Fitting a nanobody to a helix-turn-helix regulator

A small helical protein poses an awkward chemical problem for a binder. Its surface mixes charged groups, amides and hydrocarbon side chains within a short distance. Covering the greasy parts is usually rewarded, but a polar group that is stripped of water needs a new partner in return. The target here was a helix-turn-helix transcriptional regulator from Bacillaceae, possibly just one domain of it, and the binder was a nanobody of 114 residues.

The target sequence: MDKQIDKQLIRVIKAVNNMPQSQFSEIVNISRSLLEKIEAGIMPVTENTALKIRNVFDLDAEKTEHVKRTIELLDLEKRMYQTRKINR

The starting nanobody: DVQLQESGGGLVQAGGSLRLSCAASGSIRSIKMIGWWRQAPGKEREFVARIMNGSDIYLADSVKGRFTISIDSAENTLALQMNRLKPEDTAVYYCFAIRGSLYWGQGTQVTVSS

The predicted pose of the binder on its target:
Amino acid sequence: MDKQIDKQLIRVIKAVNNMPQSQFSEIVNISRSLLEKIEAGIMPVTENTALKIRNVFDLDAEKTEHVKRTIELLDLEKRMYQTRKINR
Amino acid sequence: DVQLQESGGGLVQAGGSLRLSCAASGSIRSIKMIGWWRQAPGKEREFVARIMNGSDIYLADSVKGRFTISIDSAENTLALQMNRLKPEDTAVYYCFAIRGSLYWGQGTQVTVSS
């Protein structure tokens, strides 16, 4: 369940690699229109699309879970930073 | 971490040929995807060609039949043979690699005069 490729993971991959949508779609071999719809929340990430992304970035279940935990940790650190800033 | 260095760019007349090379740190065979993007002045980067898993070749339609991409495992280099060059091929050519993350070279200028 939490091991699926979703739009948030796609955004992280793009951000870490400084990839605009046009680059990501070409590299993964999906249409730019489909990627736009996925990121807008209009279309889900199908299994076929997820497979293409996993294959290109070598994202197995363990690596996917690691990236998602990293996102969660960064979000926690951001909240702790904002709390520290408020309490100053 | 993959370090990439391009060479072989230059000035050539339309209809001519150039061969670009990209030296990679580490074994080039271990890289999931390696290839070329290009960027013309005032435009976004454009995909040119790539090799996936060391043997799966894909070229953009605009260069198919004119460009050839290959790996020299002994020299640990990627090559792009560019034939029948046109002025619209004028760009900075970037070597790229994907090995978990995306890595770029510094780029090499190709200028095709009419």
């Amino acid at each position: 369940m939490d091991k699926q490729i979703d739009k948030q993971l796609i955004r992280v991959i793009k951000a870490v690699n400084n990839m605009p949508q046009s680059q990501f779609s070409e590299i993964v071999n999906i249409s730019r229109s489909l990627l736009e719809k996925i990121e807008a929340g209009i279309m889900p990430v199908t299994e076929n699309t997820a497979l293409k992304i996993r294959n290109v970035f070598d994202l197995d279940a363990e690596k996917t879970e690691h990236v998602k935990r990293t996102i969660e940790l960064l979000d926690l650190e951001k909240r702790m930073y904002q709390t520290r800033k408020i309490n100053r | 971490d993959v370090q990439l260095q391009e060479s072989g760019g230059g000035l050539v007349q339309a209809g001519g040929s150039l061969r670009l090379s990209c030296a990679a740190s580490g074994s080039i065979r271990s890289i999931k995807m390696i290839g070329w993007w290009r960027q013309a002045p005032g435009k976004e980067r454009e995909f040119v060609a790539r090799i996936m898993n060391g043997s799966d070749i894909y070229l953009a339609d605009s260069v198919k039949g004119r460009f050839t991409i290959s790996i020299d495992s002994a020299e640990n280099t990627l090559a792009l043979q560019m034939n029948r060059l046109k002025p619209e091929d004028t760009a900075v050519y970037y070597c790229f690699a994907i090995r978990g993350s995306l890595y770029w070279g510094q780029g090499t200028q190709v200028t095709v005069s009419s």

Every structure and binding effect described here is a computational prediction, not a measurement. Residues are numbered sequentially along each chain, without an antibody numbering scheme. A script chose the mutations, and each mutant was made from and compared with the best design so far, called the parent. The first parent was the starting nanobody, which could not be placed on the target with confidence.

1. L102→W, in the binder's CDR3 loop, was computed to be negative for binding relative to the parent. Tryptophan replaced a branched aliphatic side chain with a broad, rigid double ring, which offers more surface to bury but needs more room. Neither version had a dependable position on the target, so the loss could not be traced to a contact.

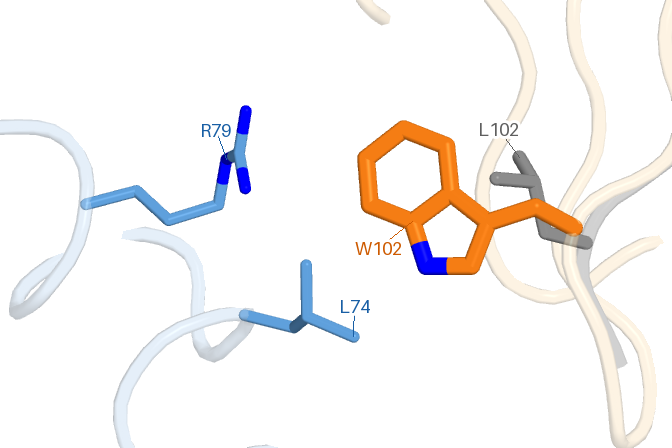
L102→W near target L74 and R79, with the old binder laid onto the new pose, the old side chain in gray, the new one in orange and target residues in blue. In every panel, a dashed line is a polar contact in that particular model; the text counts only contacts that most of the models share.

2. Computationally, the binder carrying L102→H bound unfavorably compared with the parent. Histidine put a smaller, polar ring at the same CDR3 position, one that generally needs hydrogen-bond partners when buried. The docking remained uncertain and did not show whether it had any.

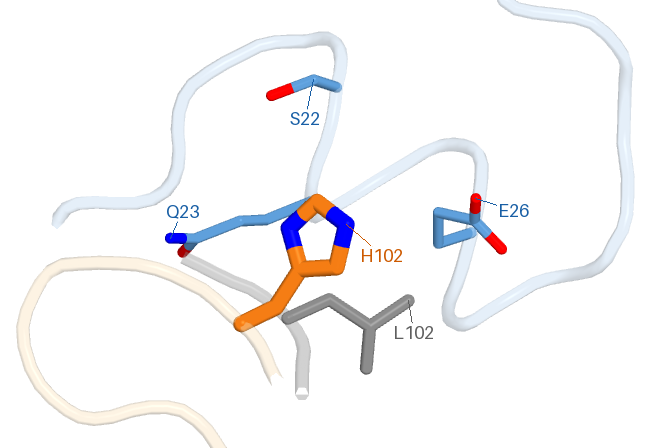
L102→H with target S22, Q23 and E26, the old binder overlaid on the new pose.

3. What L102→I did to predicted binding was leave it about where it was, and the parent stayed. Isoleucine keeps leucine's size and hydrophobicity while moving the branch closer to the backbone. There was still no trustworthy complex, but the contrast with the two rings suggested that a medium aliphatic side chain suited this position.

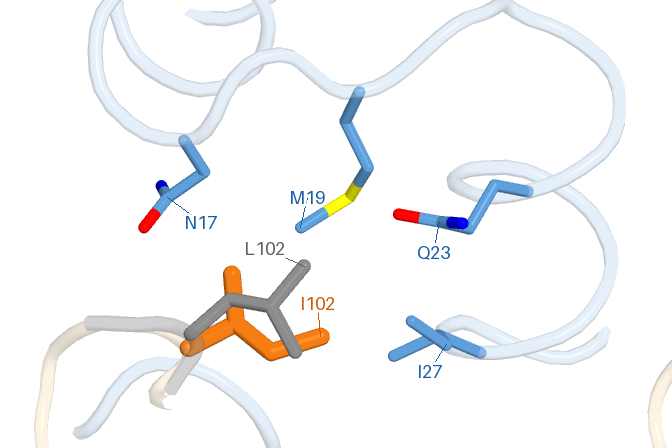
L102→I shown with target N17, M19, Q23 and I27.

4. The computed call for I98→L, also in CDR3, was a loss. This swap between isomers changed shape without changing size or charge. Shape alone can matter in a close fit, though no reliable binding geometry was available to test that idea.

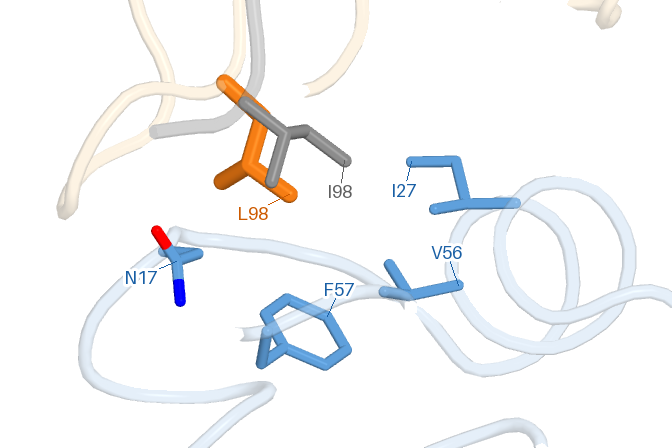
I98→L alongside target N17, I27, V56 and F57.

5. With I31→A in CDR1, predicted affinity fell below the parent's. Alanine removed most of a hydrophobic side chain, which might have helped support the loop. That remained a guess, since neither binder settled convincingly on the target.

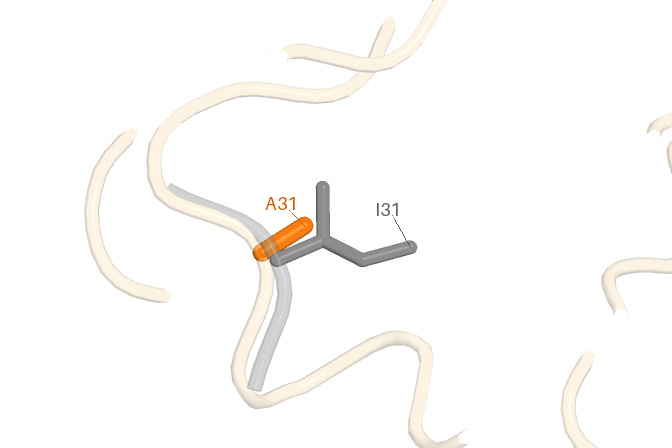
I31→A with the old binder laid onto the new pose and no target residue near enough to draw.

6. As for G100→Y, the binder ended up binding worse in the model. This CDR3 position went from having no side chain to carrying a large aromatic one, and it lost glycine's backbone freedom. The uncertain placement left no way to separate those effects.

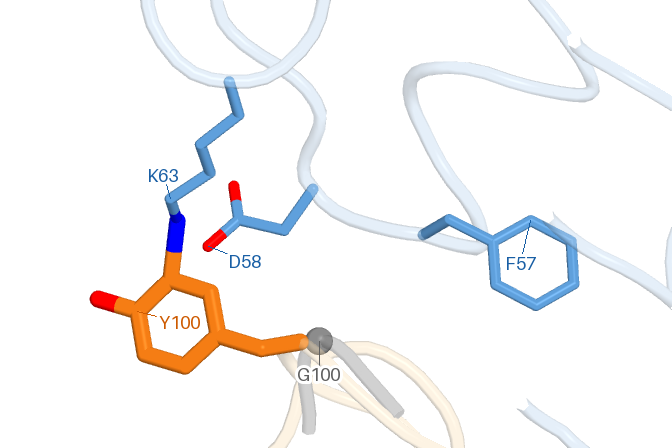
G100→Y with target F57, D58 and K63.

7. K32→L, in CDR1, came out negative for computed binding. Leucine kept a good deal of hydrocarbon but gave up lysine's positive charge and its ability to donate hydrogen bonds. No partner for the lysine could be identified with confidence in this parent.

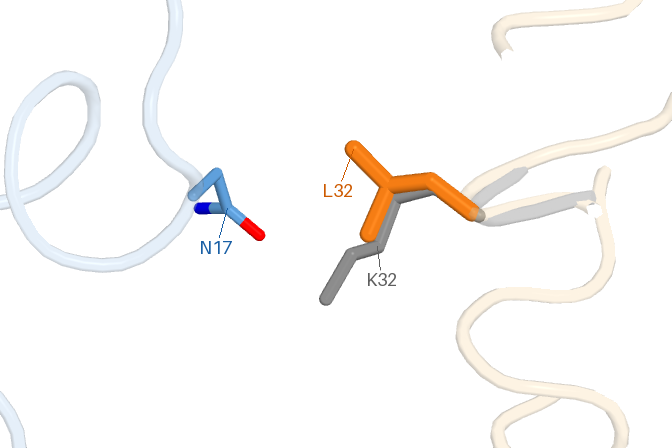
K32→L beside target N17, with the old binder superimposed on the new pose.

8. The G100→S mutant was predicted to bind less favorably than the parent. Serine is small and polar, so tyrosine's bulk could not be the whole explanation for the earlier loss at this position. Once more, the complex was too uncertain for its contacts to help.

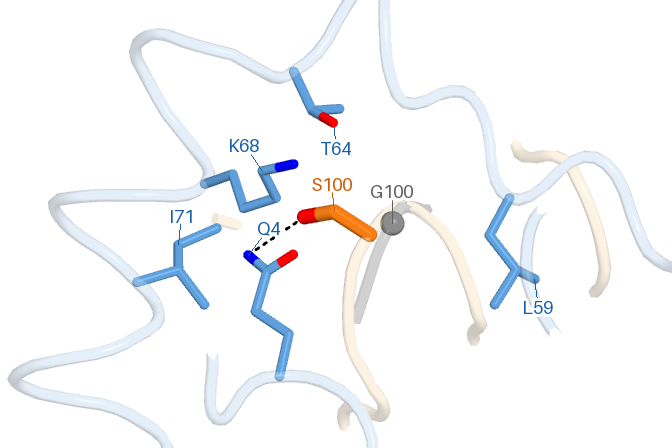
G100→S with target Q4, L59, T64, K68 and I71, the old binder laid onto the new pose.

9. M33→F, in CDR1, weakened modelled binding. Both side chains are hydrophobic, but methionine can bend around its neighbors, whereas a phenyl ring needs a flat space of its own. Lost adaptability was a possible cause, although neither structure was dependable enough to show it.

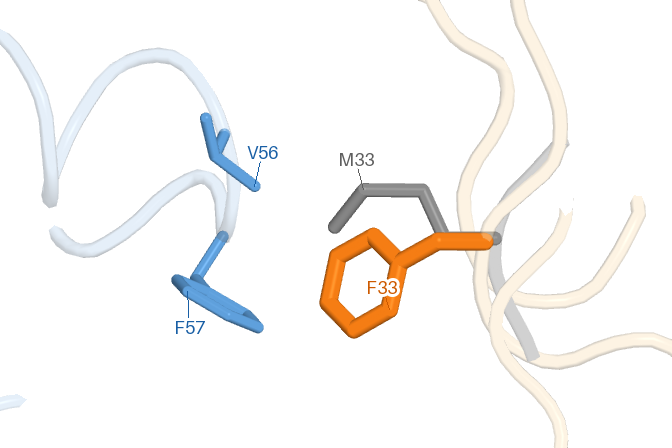
M33→F near target V56 and F57, the old binder overlaid on the new pose.

10. For G100→A, the prediction was a loss, again without a credible docking arrangement. Even a methyl group was disfavored here, as serine and tyrosine had been. A reasonable inference was that CDR3 needed a backbone turn, or a close approach, that only glycine allowed.

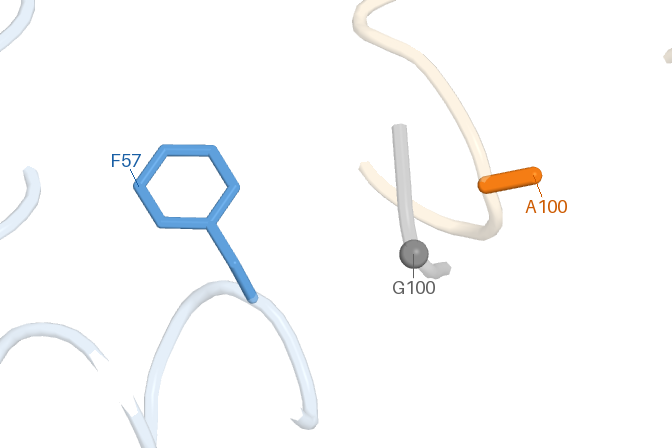
G100→A next to target F57.

11. Predicted affinity for K32→V was lower than the parent's. Valine is shorter than leucine and branches earlier, yet it too was a poor substitute. Contacts could not be assigned, but the two results pointed toward a role for lysine's charge or reach.

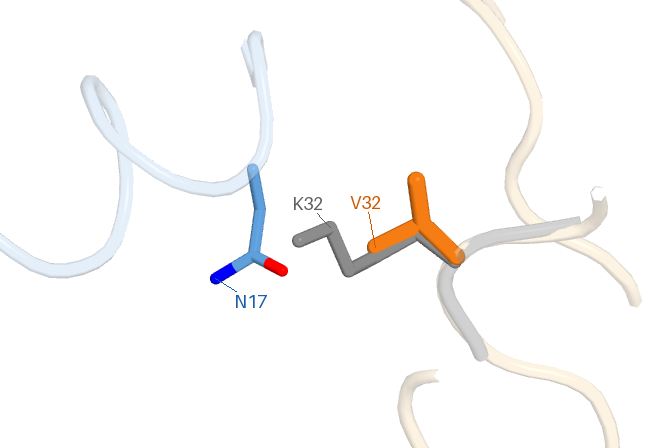
K32→V and target N17, with the old binder laid onto the new pose.

12. With L102→S, the binder was expected to bind worse. Serine removed most of the hydrophobic surface at this CDR3 position, and the binding mode stayed unresolved. Of the replacements tried there, only isoleucine had matched leucine, which fitted a need for both moderate size and aliphatic character.

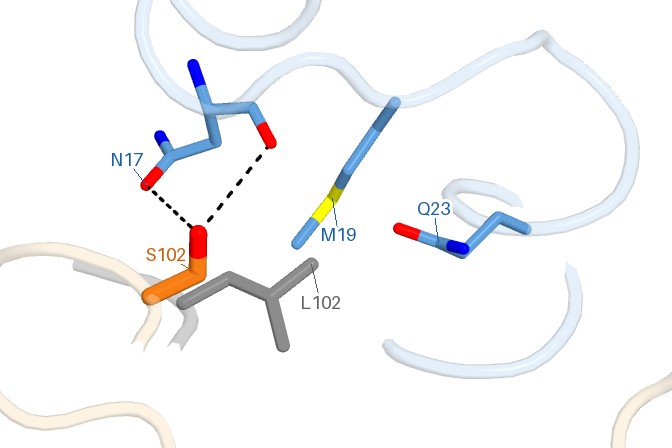
L102→S with target N17, M19 and Q23.

13. S101→A, one position earlier in CDR3, was computed to be negative for binding. It removed serine's hydroxyl and left only a methyl group. With no reliable placement before or after, the structures offered no explanation.

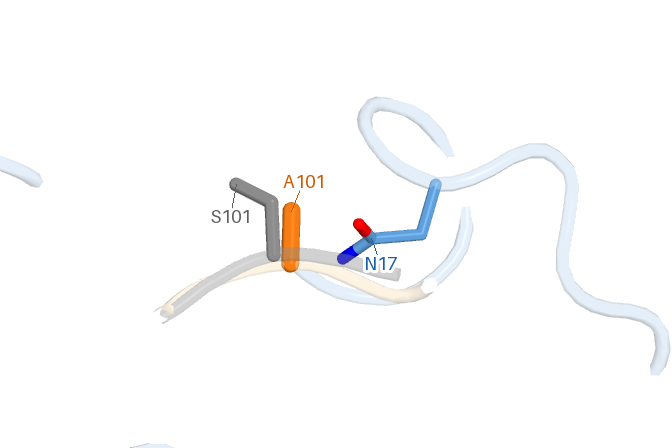
S101→A beside target N17.

14. Computationally, the binder carrying S101→L bound favorably compared with the parent, and it became the new parent. Where the serine version could not be placed reliably, the model now had L101 grazing V16 and N17 on a target helix. Since alanine had lost ground, simply removing the hydroxyl was unlikely to be the benefit. Leucine's longer hydrophobic reach may have helped the loop settle, though such light contact explained the gain only in part.

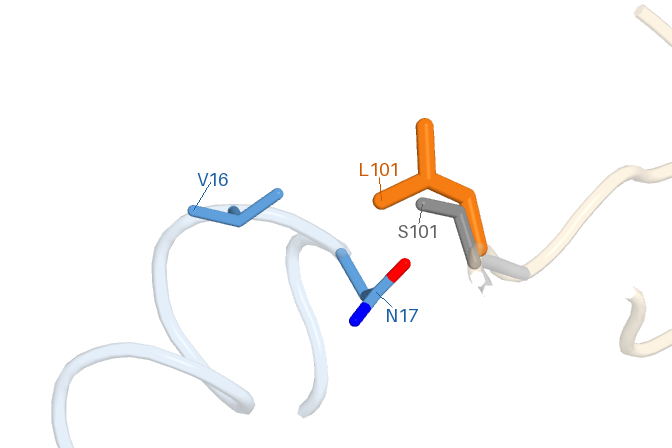
S101→L with target V16 and N17.

15. The binder mutation S55→T, in CDR2, strengthened predicted binding and was carried forward along with L101. Neither serine nor threonine made a consistent contact with the target, so the interface did not account for the improvement. Threonine keeps the hydroxyl and adds a methyl group, which may have influenced the loop's shape.

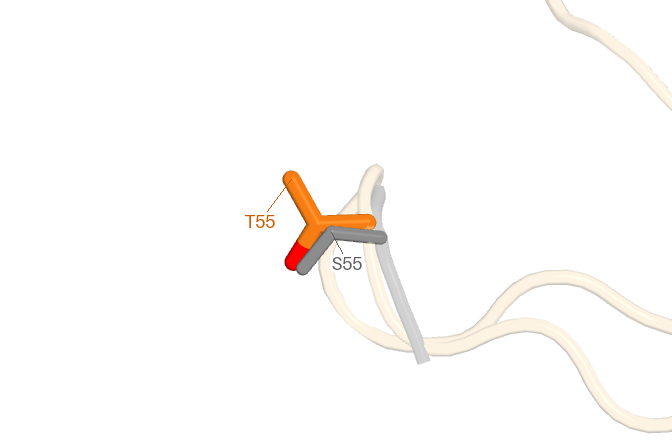
S55→T on the binder, with no target residue close enough to appear.

16. The computed call for Y58→K, in CDR2, was a large gain, and this mutant became the parent. The binder's tyrosine had only brushed E26, an acidic residue on a target helix. Lysine formed a salt bridge with E26 and a hydrogen bond to N29 in the target's adjoining loop. Its flexible chain ends in a positively charged group that can donate several hydrogen bonds, which probably let it serve the carboxylate and the asparagine together.

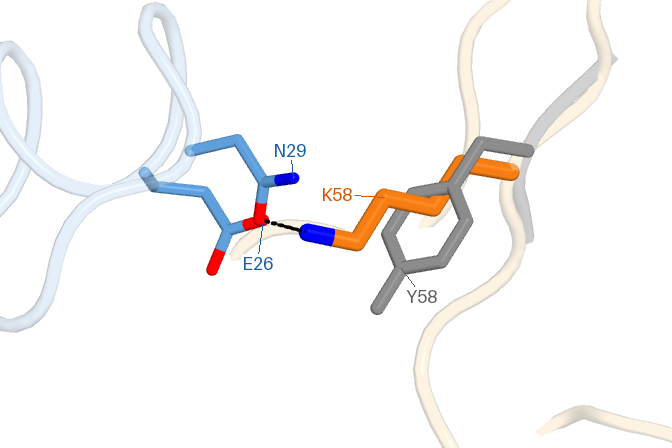
Y58→K with target E26 and N29.

17. With I31→L, predicted affinity stayed about level, and the parent was kept. Neither side chain at this CDR1 position touched the target consistently, but contacts shifted elsewhere. The binder's L102 gained packing against target I27, while its M52 lost contact with target N55 and its I98 with target F57. Those changes may have roughly cancelled. Together with the earlier loss for alanine, on a different parent, this suggested an indirect, structural role for a sizeable side chain here.

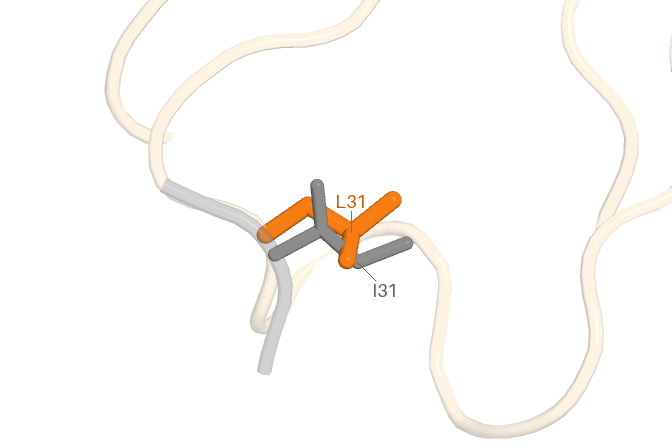
I31→L, with no target residue within drawing range.

18. As for G54→N, in CDR2, the binder ended up binding about as well as before in the model, and the mutation was not kept. Neither residue had a lasting contact with the target. Asparagine often tolerates the turn conformations that glycine adopts, which may be why the swap made so little difference.

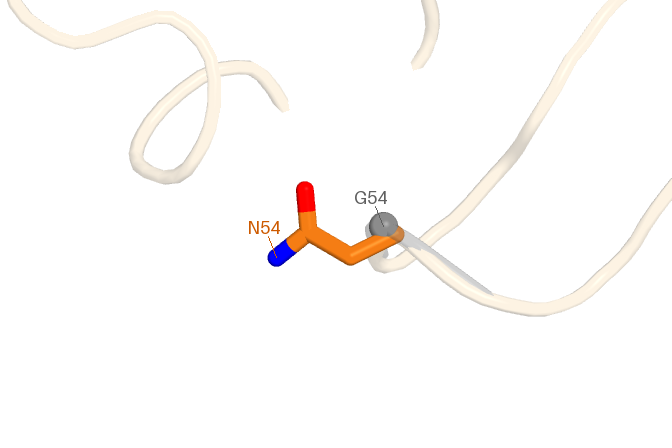
G54→N, with no target residue nearby to show.

19. K58→A was computed to be strongly negative for binding, so the parent stood. Trimming the binder's lysine to a methyl group removed both the salt bridge with target E26 and the hydrogen bond to target N29, leaving no steady contact. With tyrosine and alanine both far behind lysine, the earlier gain most likely came from these interactions, and not merely from removing a bulky ring. Because they vanished together, their separate contributions remained unknown.

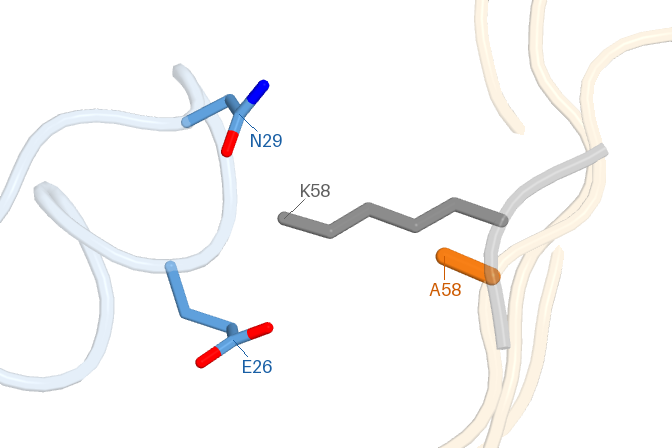
K58→A shown with target E26 and N29.

The best design overall was mutant 16, which carried S101→L, S55→T and Y58→K. It was predicted to bind far better than the starting nanobody, and its interface was modelled with moderate confidence.

The final sequence: DVQLQESGGGLVQAGGSLRLSCAASGSIRSIKMIGWWRQAPGKEREFVARIMNGTDIKLADSVKGRFTISIDSAENTLALQMNRLKPEDTAVYYCFAIRGLLYWGQGTQVTVSS

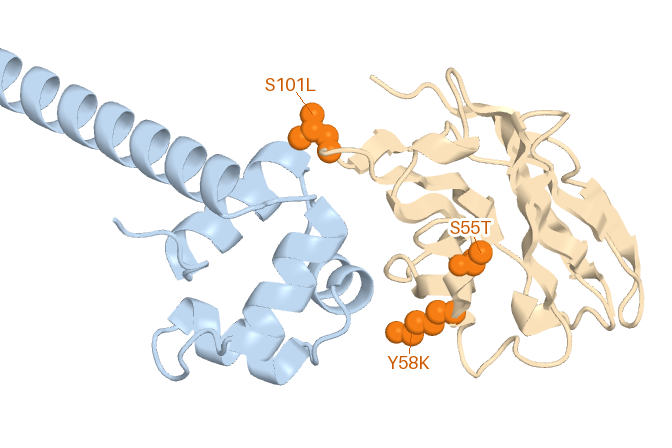
The whole final complex, with the target in pale blue, the binder in pale orange and the side chains that differ from the start as orange spheres.

In that model, the binder covered a hydrophobic patch on the target's helices. Its I98 lay against target I27, V56 and F57, its M33 against I27 and V56, and its M52 against N55 and V56. The binder's L102 rested on target N17 and M19 and made a backbone hydrogen bond to N17. The framework contributed too, though it was never mutated: W37 met target Q23 and E26, F47 met E26, and W104 met Q23.

Each of two acidic target residues had a lysine partner. While the binder's K58 engaged E26 and N29, its K32 formed a salt bridge with target D58, hydrogen-bonded to N55, including its backbone, and leaned on V56. In hindsight, this offered a plausible reason why leucine and valine had been poor substitutes for K32, although those mutants lacked reliable structures.

For this target, the predictions favor a hydrophobic center flanked by positive charges. The best-supported choice is lysine at binder position 58, facing target E26 and N29, followed by lysine at 32, facing target D58 and N55. Between them, they favor flexible methionine at 33 and isoleucine at 98, with leucine or isoleucine at 102. Away from the main contacts, they favor glycine at 100, leucine at 101, threonine at 55 and isoleucine or leucine at 31. They argue against replacing either lysine with the uncharged residues tried, putting a ring at 33 or 102, shrinking 31 or 102, or adding a side chain at 100. The advice drawn from the early, poorly docked mutants is the most tentative.